# Designing a Minibinder for a Bacteriocin Transport Accessory Protein

The target is a bacteriocin transport accessory protein from Clostridia.

Target sequence: MIGNDTYREDVSLFKKVASSQADDLLSNEEVAIVYIGRETCPFCRKFAKKLSGLSNEINRTIYYVNSEDFSDDGISSFREKYNVVTVPGFIVRKNGEIEVRCDSSLPEDDILAMTK

Starting binder: NRYSIEQLLAQYRRFLRRYARSDAREMARAFARFIRRLRREARGDERLEQMVENIEGDFRYYLRRRIRQNQ

Predicted complex (target, then binder):
Amino acid sequence: MIGNDTYREDVSLFKKVASSQADDLLSNEEVAIVYIGRETCPFCRKFAKKLSGLSNEINRTIYYVNSEDFSDDGISSFREKYNVVTVPGFIVRKNGEIEVRCDSSLPEDDILAMTK
Amino acid sequence: NRYSIEQLLAQYRRFLRRYARSDAREMARAFARFIRRLRREARGDERLEQMVENIEGDFRYYLRRRIRQNQ
């Protein structure tokens, strides 16, 4: 069912972090870009492929939180704190503000606009 | 104008908060009614239909995670 899936290659371009590390980044850094999702989610696979294709243009570290990591006890609290209603979640802190989109169909231009 | 992605997400968030203290069985029964309504509201709009499908998958995952943490 997932045989032609490129998810692992796509997210390998991102820096994998625990939910607590992502929380620290979103709380303390002037700019932080976080993707949260899981390999078993078809819409996450669609979004991660799109996001990985923009990696050079974004030209900033994209942090990845694996929402299906059952050893990460902070996933539920993280999603509640940052209003990640469903995955994929795309969270950008910049200019003292945090913007969150939970929409796998975001156009590339909208993704780029969030990060600039 | 029709429902937006943000309106669907807001409804799902409200659902999760409303049933946060319910047992899994009660929550699942409530979700069955909730998701049927969302499907009707999204009918005919491919983007909204995809979001409703995503919400359904997320809830199944949420429920599995909740059950595991109670064991």

All structures and effects on binding here are a prediction model's presumably sensible estimates, not measurements.

## Helices 1 and 3 at the target surface

Problem: Binder Arg13 hydrogen-bonds to target Asn83 and touches Val85, while binder Gln50 rests on target Phe43. How does R13T/Q50S fare?

Solution: It ranks far worse, with no reliable placement on the target. Shorter side chains may fail to reach these partners, but neither change can be singled out.

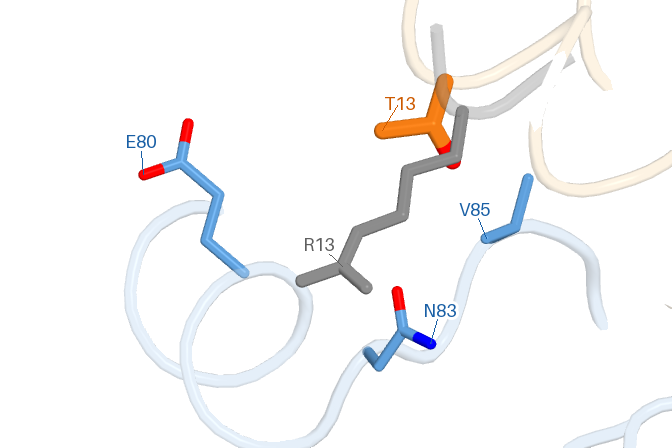
R13T near target Glu80, Asn83 and Val85, with the old side chain gray, the new one orange and target residues blue. In every panel, a dashed line is a polar contact in that particular model; the text goes by what most predictions agree on, which may be fewer bonds.

Problem: Binder Tyr61 lies against target Arg38 and Phe70 and hydrogen-bonds to the Ser67 backbone. What follows from Q50Y/Y61S, which also alters a neighbor of target Phe43?

Solution: The modelled interface deteriorates sharply. Tyr50 still meets Phe43, but Ser61 only grazes Arg38, and helix 1 loses contacts with target Arg101, Cys102 and Asp103. Removing the ring at 61 may contribute.

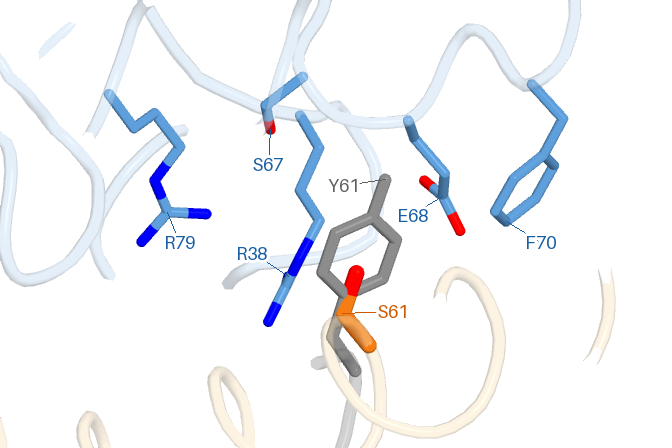
Y61S beside target Arg38, Ser67 and Phe70.

Problem: Binder Leu9, on helix 1, nestles against target Val85 and Cys102. What does L9K do?

Solution: The calculation strongly disfavors it and finds no dependable pose. A charge is probably costly against this nonpolar patch.

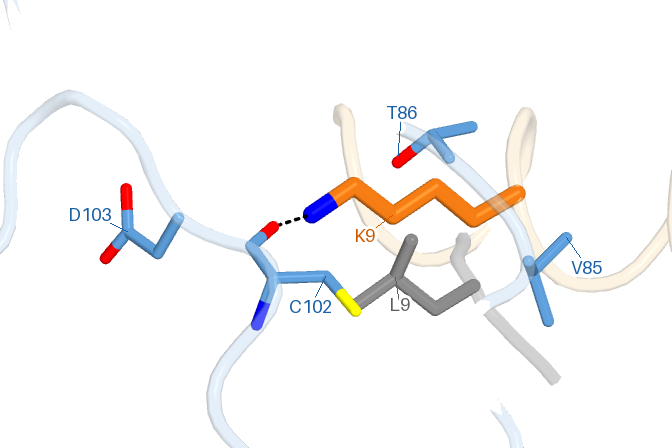
L9K with target Val85, Thr86 and Cys102.

Problem: L9Y offers the same target patch an aromatic ring instead of leucine. How does it rank?

Solution: Far worse, again without a trustworthy pose. Together, these variants suggest that the site needs a nonpolar side chain of moderate size.

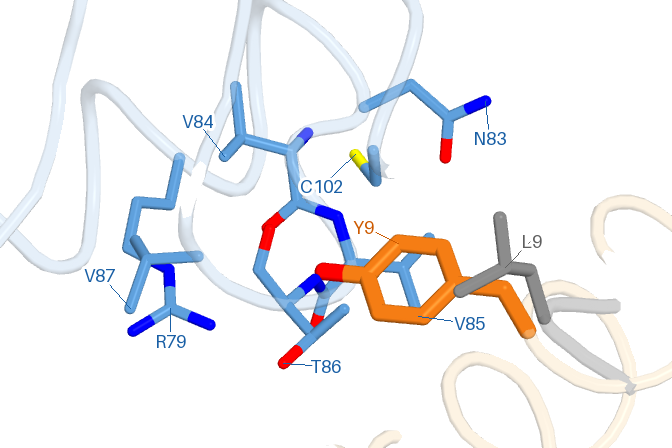
L9Y overlaid on the earlier design's pose, near target Val85, Thr86 and Cys102.

Problem: Binder Glu53, on helix 3, leans on target Phe43. What happens with E53D?

Solution: The variant ranks better and becomes the baseline. Asp53 keeps the Phe43 contact, binder Arg2 now meets target Arg101, and binder Tyr61, Arg65 and Arg68 lose some contacts. These shifts do not clearly explain the gain.

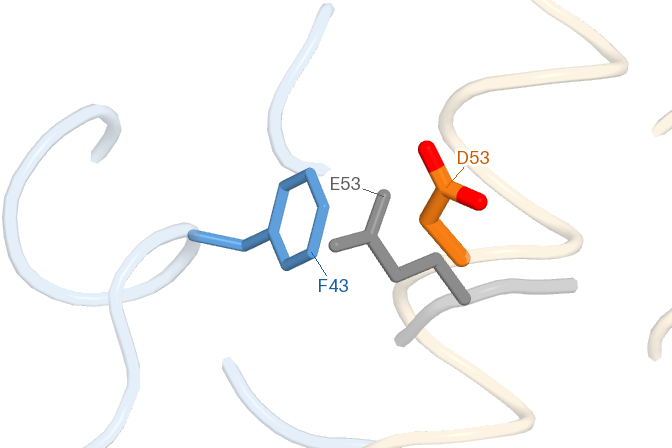
E53D against target Phe43.

## Around target Arg101 to Ser105

Problem: Binder Ile5, on helix 1, touches target Asp103. What is the effect of I5V?

Solution: It ranks worse. Val5 still touches Asp103, while binder Arg2 leaves target Arg101 and binder Arg13 gains a salt bridge to target Glu80. The cause of the decline is unclear.

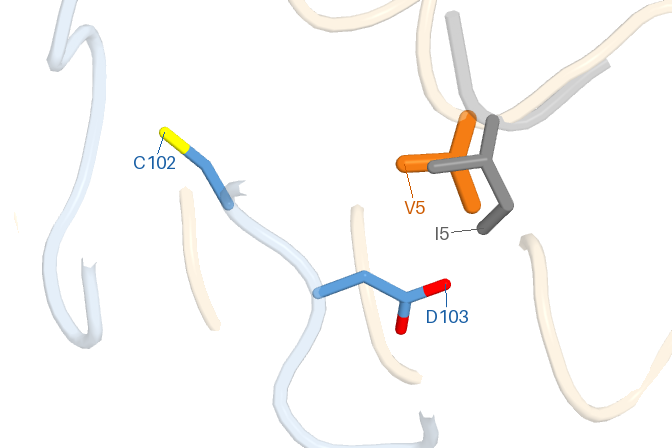
I5V beside target Cys102 and Asp103.

Problem: Binder Arg2 and Arg47 both sit near the like-charged target Arg101. Arg47 also forms a salt bridge with target Asp103 and touches Ser105. How does R2E/R47V compare?

Solution: It is heavily disfavored. Neither new residue holds a steady target contact, and binder Ile5 and Asp53 lose theirs, despite gains at Tyr61 and Arg65. Losing the salt bridge may outweigh any relief from repulsion.

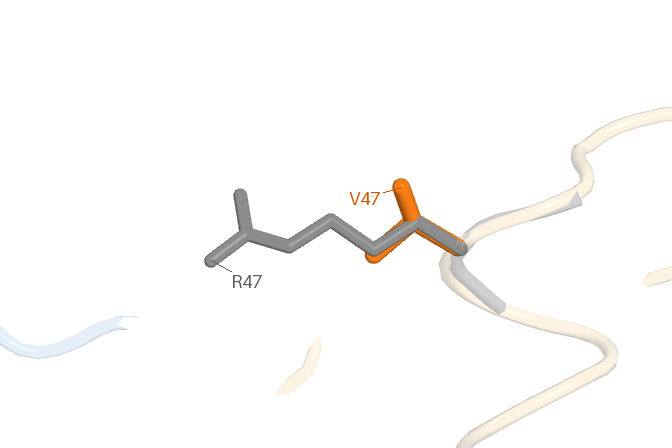
R47V with the old binder overlaid on the new pose and no target residue near enough to draw.

Problem: In the baseline, binder Gln50 hydrogen-bonds to target Lys46 and Ser105, and binder Ile5 touches target Asp103. What comes of I5V/Q50N?

Solution: The modelled interface improves, and both changes enter the baseline. Val5 stays on Asp103, while Asn50 rests on target Phe43 and hydrogen-bonds to Ser104 and Ser105. Since I5V alone ranks worse, the gain points to Q50N, whose shorter amide seems to suit the serines.

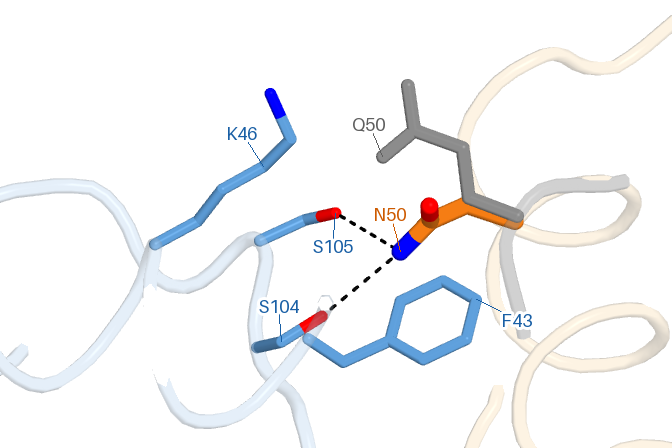
Q50N among target Phe43, Lys46, Ser104 and Ser105.

Problem: Binder Glu6 forms a salt bridge with target Arg101, and binder Leu9 contacts target Val85, Thr86 and Cys102. What if E6D/L9A shortens both?

Solution: The variant ranks far worse. Asp6 preserves its bridge, but Ala9 scarcely reaches Val85, and binder Arg17 loses its bridge to target Glu80. Lost nonpolar packing is the likelier cause, though it is not isolated.

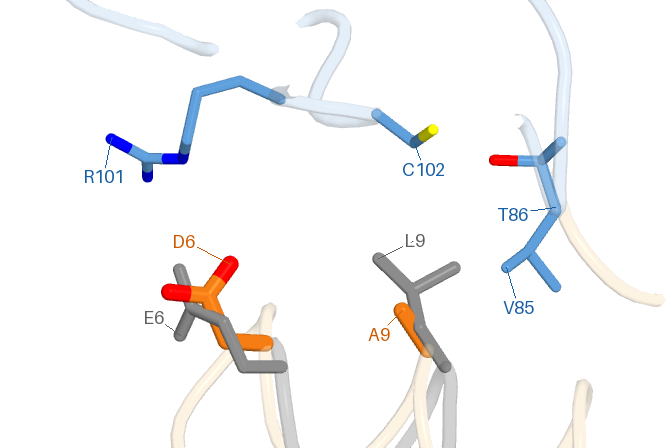
E6D/L9A with target Val85, Thr86, Arg101 and Cys102.

## Around target Phe43 and the Asn83 to Pro88 loop

Problem: Binder Arg17 pairs with target Glu80. Binder Asn54 touches target Phe43 and hydrogen-bonds to the Val87 backbone. How does R17S/N54F fare?

Solution: The calculation strongly disfavors it, leaving the binder's position uncertain. Phenylalanine cannot supply that hydrogen bond and may crowd the site, although losing Arg17 could also matter.

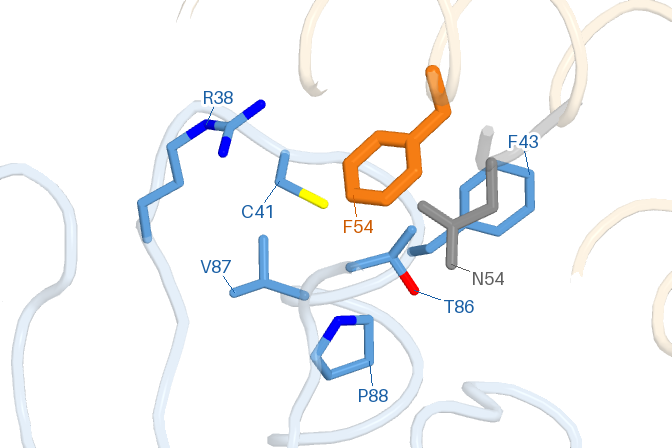
N54F near target Phe43, Thr86, Val87 and Pro88.

Problem: E6H/R13M replaces the binder's salt-bridge partner for target Arg101 and its hydrogen-bond partner for target Asn83. What results?

Solution: It ranks far worse, and no credible pose emerges. Methionine lacks arginine's hydrogen-bond donors, a possible reason, but the two changes are not separated.

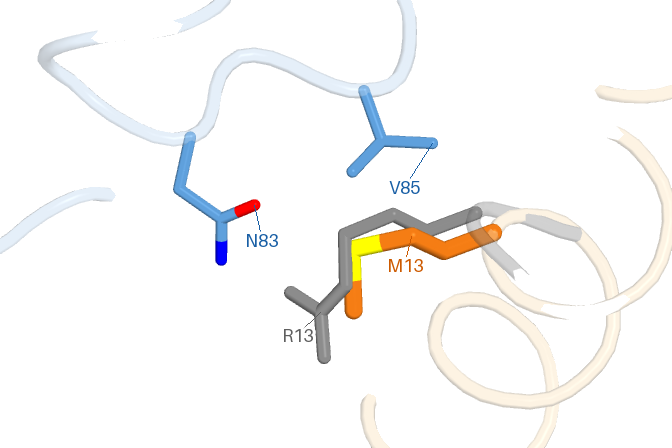
R13M beside target Asn83 and Val85.

Problem: Binder Gly57, on helix 3, only brushes target Arg38. What does G57D do?

Solution: It is favored by the calculation and joins the baseline. Asp57 forms a salt bridge with Arg38 and lies against target Phe43, apparently filling unused space with a complementary charge.

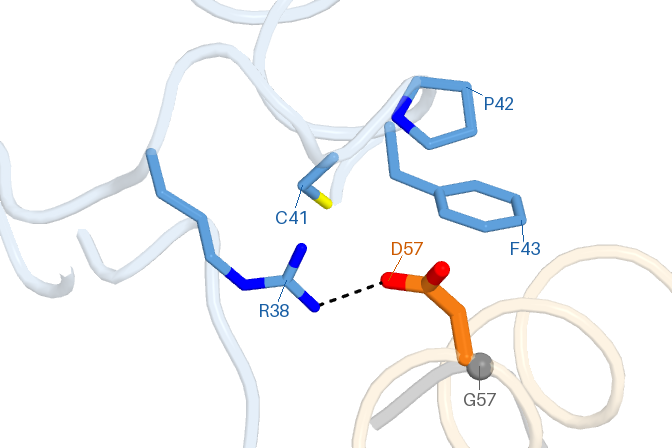
G57D with target Arg38, Cys41, Pro42 and Phe43.

## Around target Arg101, Arg79 and Arg38

Problem: E6Q removes the charge that pairs binder Glu6 with target Arg101. How does it rank?

Solution: About the same, so the baseline keeps Glu6. Gln6 hardly contacts Arg101, suggesting that this salt bridge adds little.

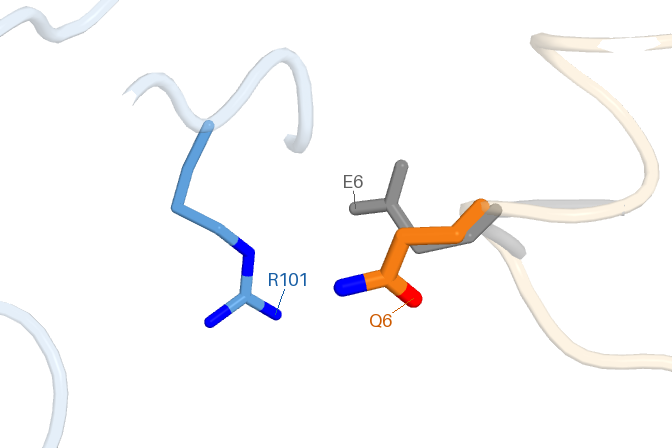
E6Q beside target Arg101.

Problem: Binder Asp58 pairs with target Arg79 and touches Thr86, while binder Leu9 sits on target Val85, Thr86 and Cys102. What follows from L9H/D58L?

Solution: The variant ranks far worse and cannot be placed reliably. Histidine brings polarity to a nonpolar patch, and leucine cannot balance Arg79's charge. Either or both could be responsible.

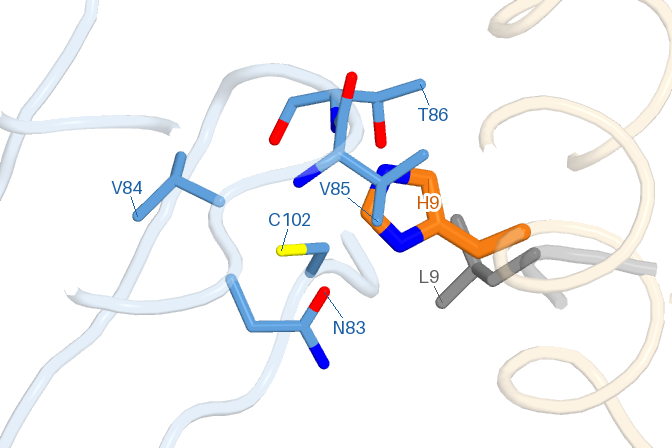
L9H overlaid on the earlier design's pose, near target Val85, Thr86 and Cys102.

Problem: Binder Arg47 bonds with target Asp103 and Ser105, and binder Asn54 meets target Phe43 and the Val87 backbone. How does R47S/N54L compare?

Solution: It is strongly disfavored, with no convincing pose. As with N54F, losing the backbone hydrogen bond is a plausible cause, but so is losing Arg47's salt bridge.

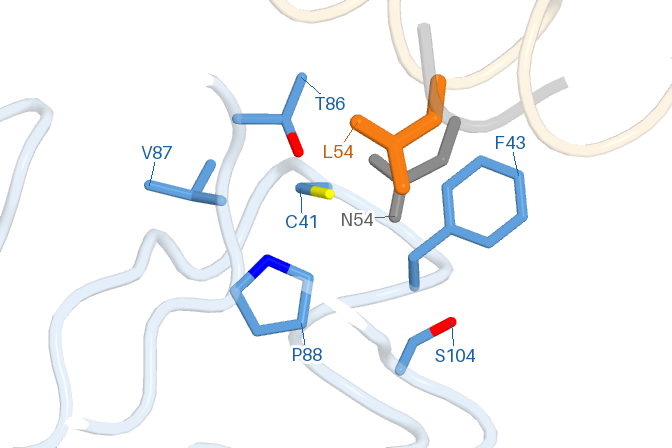
N54L near target Phe43, Val87 and Ser104.

Problem: Binder Asn50 touches target Phe43 and hydrogen-bonds to Ser104, while binder Tyr61 rests on target Arg38 and Glu68. What happens with N50Y/Y61I?

Solution: The modelled interface deteriorates. Tyr50 lies against target Phe43 and Lys46 without the serine bond, and Ile61 retains only Arg38. Either loss may account for the decline.

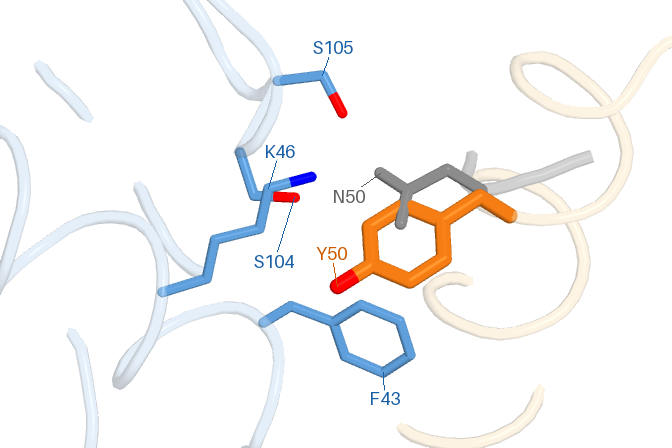
N50Y among target Phe43, Lys46, Ser104 and Ser105.

## The whole interface

The best design carries I5V/Q50N/E53D/G57D, ranks far better than the start and has a confidently predicted interface.

Final binder: NRYSVEQLLAQYRRFLRRYARSDAREMARAFARFIRRLRREARGDERLENMVDNIEDDFRYYLRRRIRQNQ

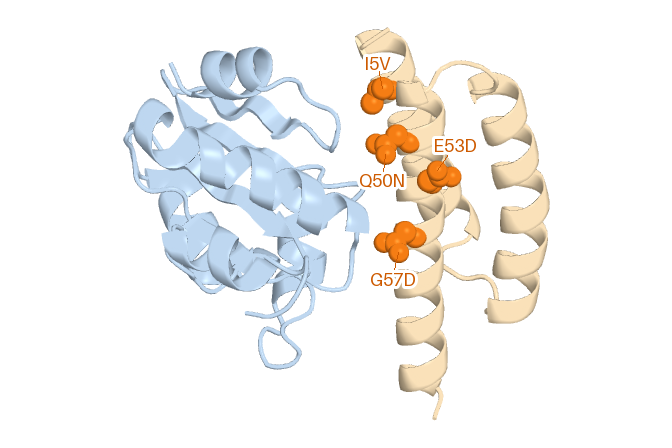
The final complex, with the target pale blue, the binder pale orange and side chains that differ from the start as orange spheres.

On binder helix 1, the predictions favor Leu9 against target Val85, Thr86 and Cys102. They also appear to favor Arg13 reaching target Asn83, whereas Glu6's charge seems dispensable.

On helix 3, they favor short polar side chains around target Phe43: Asn50 bonding to target Ser104, Asp53 beside the ring, and Asp57 pairing with target Arg38. The best design also keeps Asn54 on the target's Val87 backbone, Arg47 on target Asp103, Asp58 on target Arg79 and Tyr61 on target Arg38 and Glu68. Support for these four, as for Arg13, comes only from paired changes.

The predictions argue against charge or aromatic bulk at binder position 9 and, less directly, against replacing helix 3's hydrogen bonds and salt bridges with hydrophobic side chains.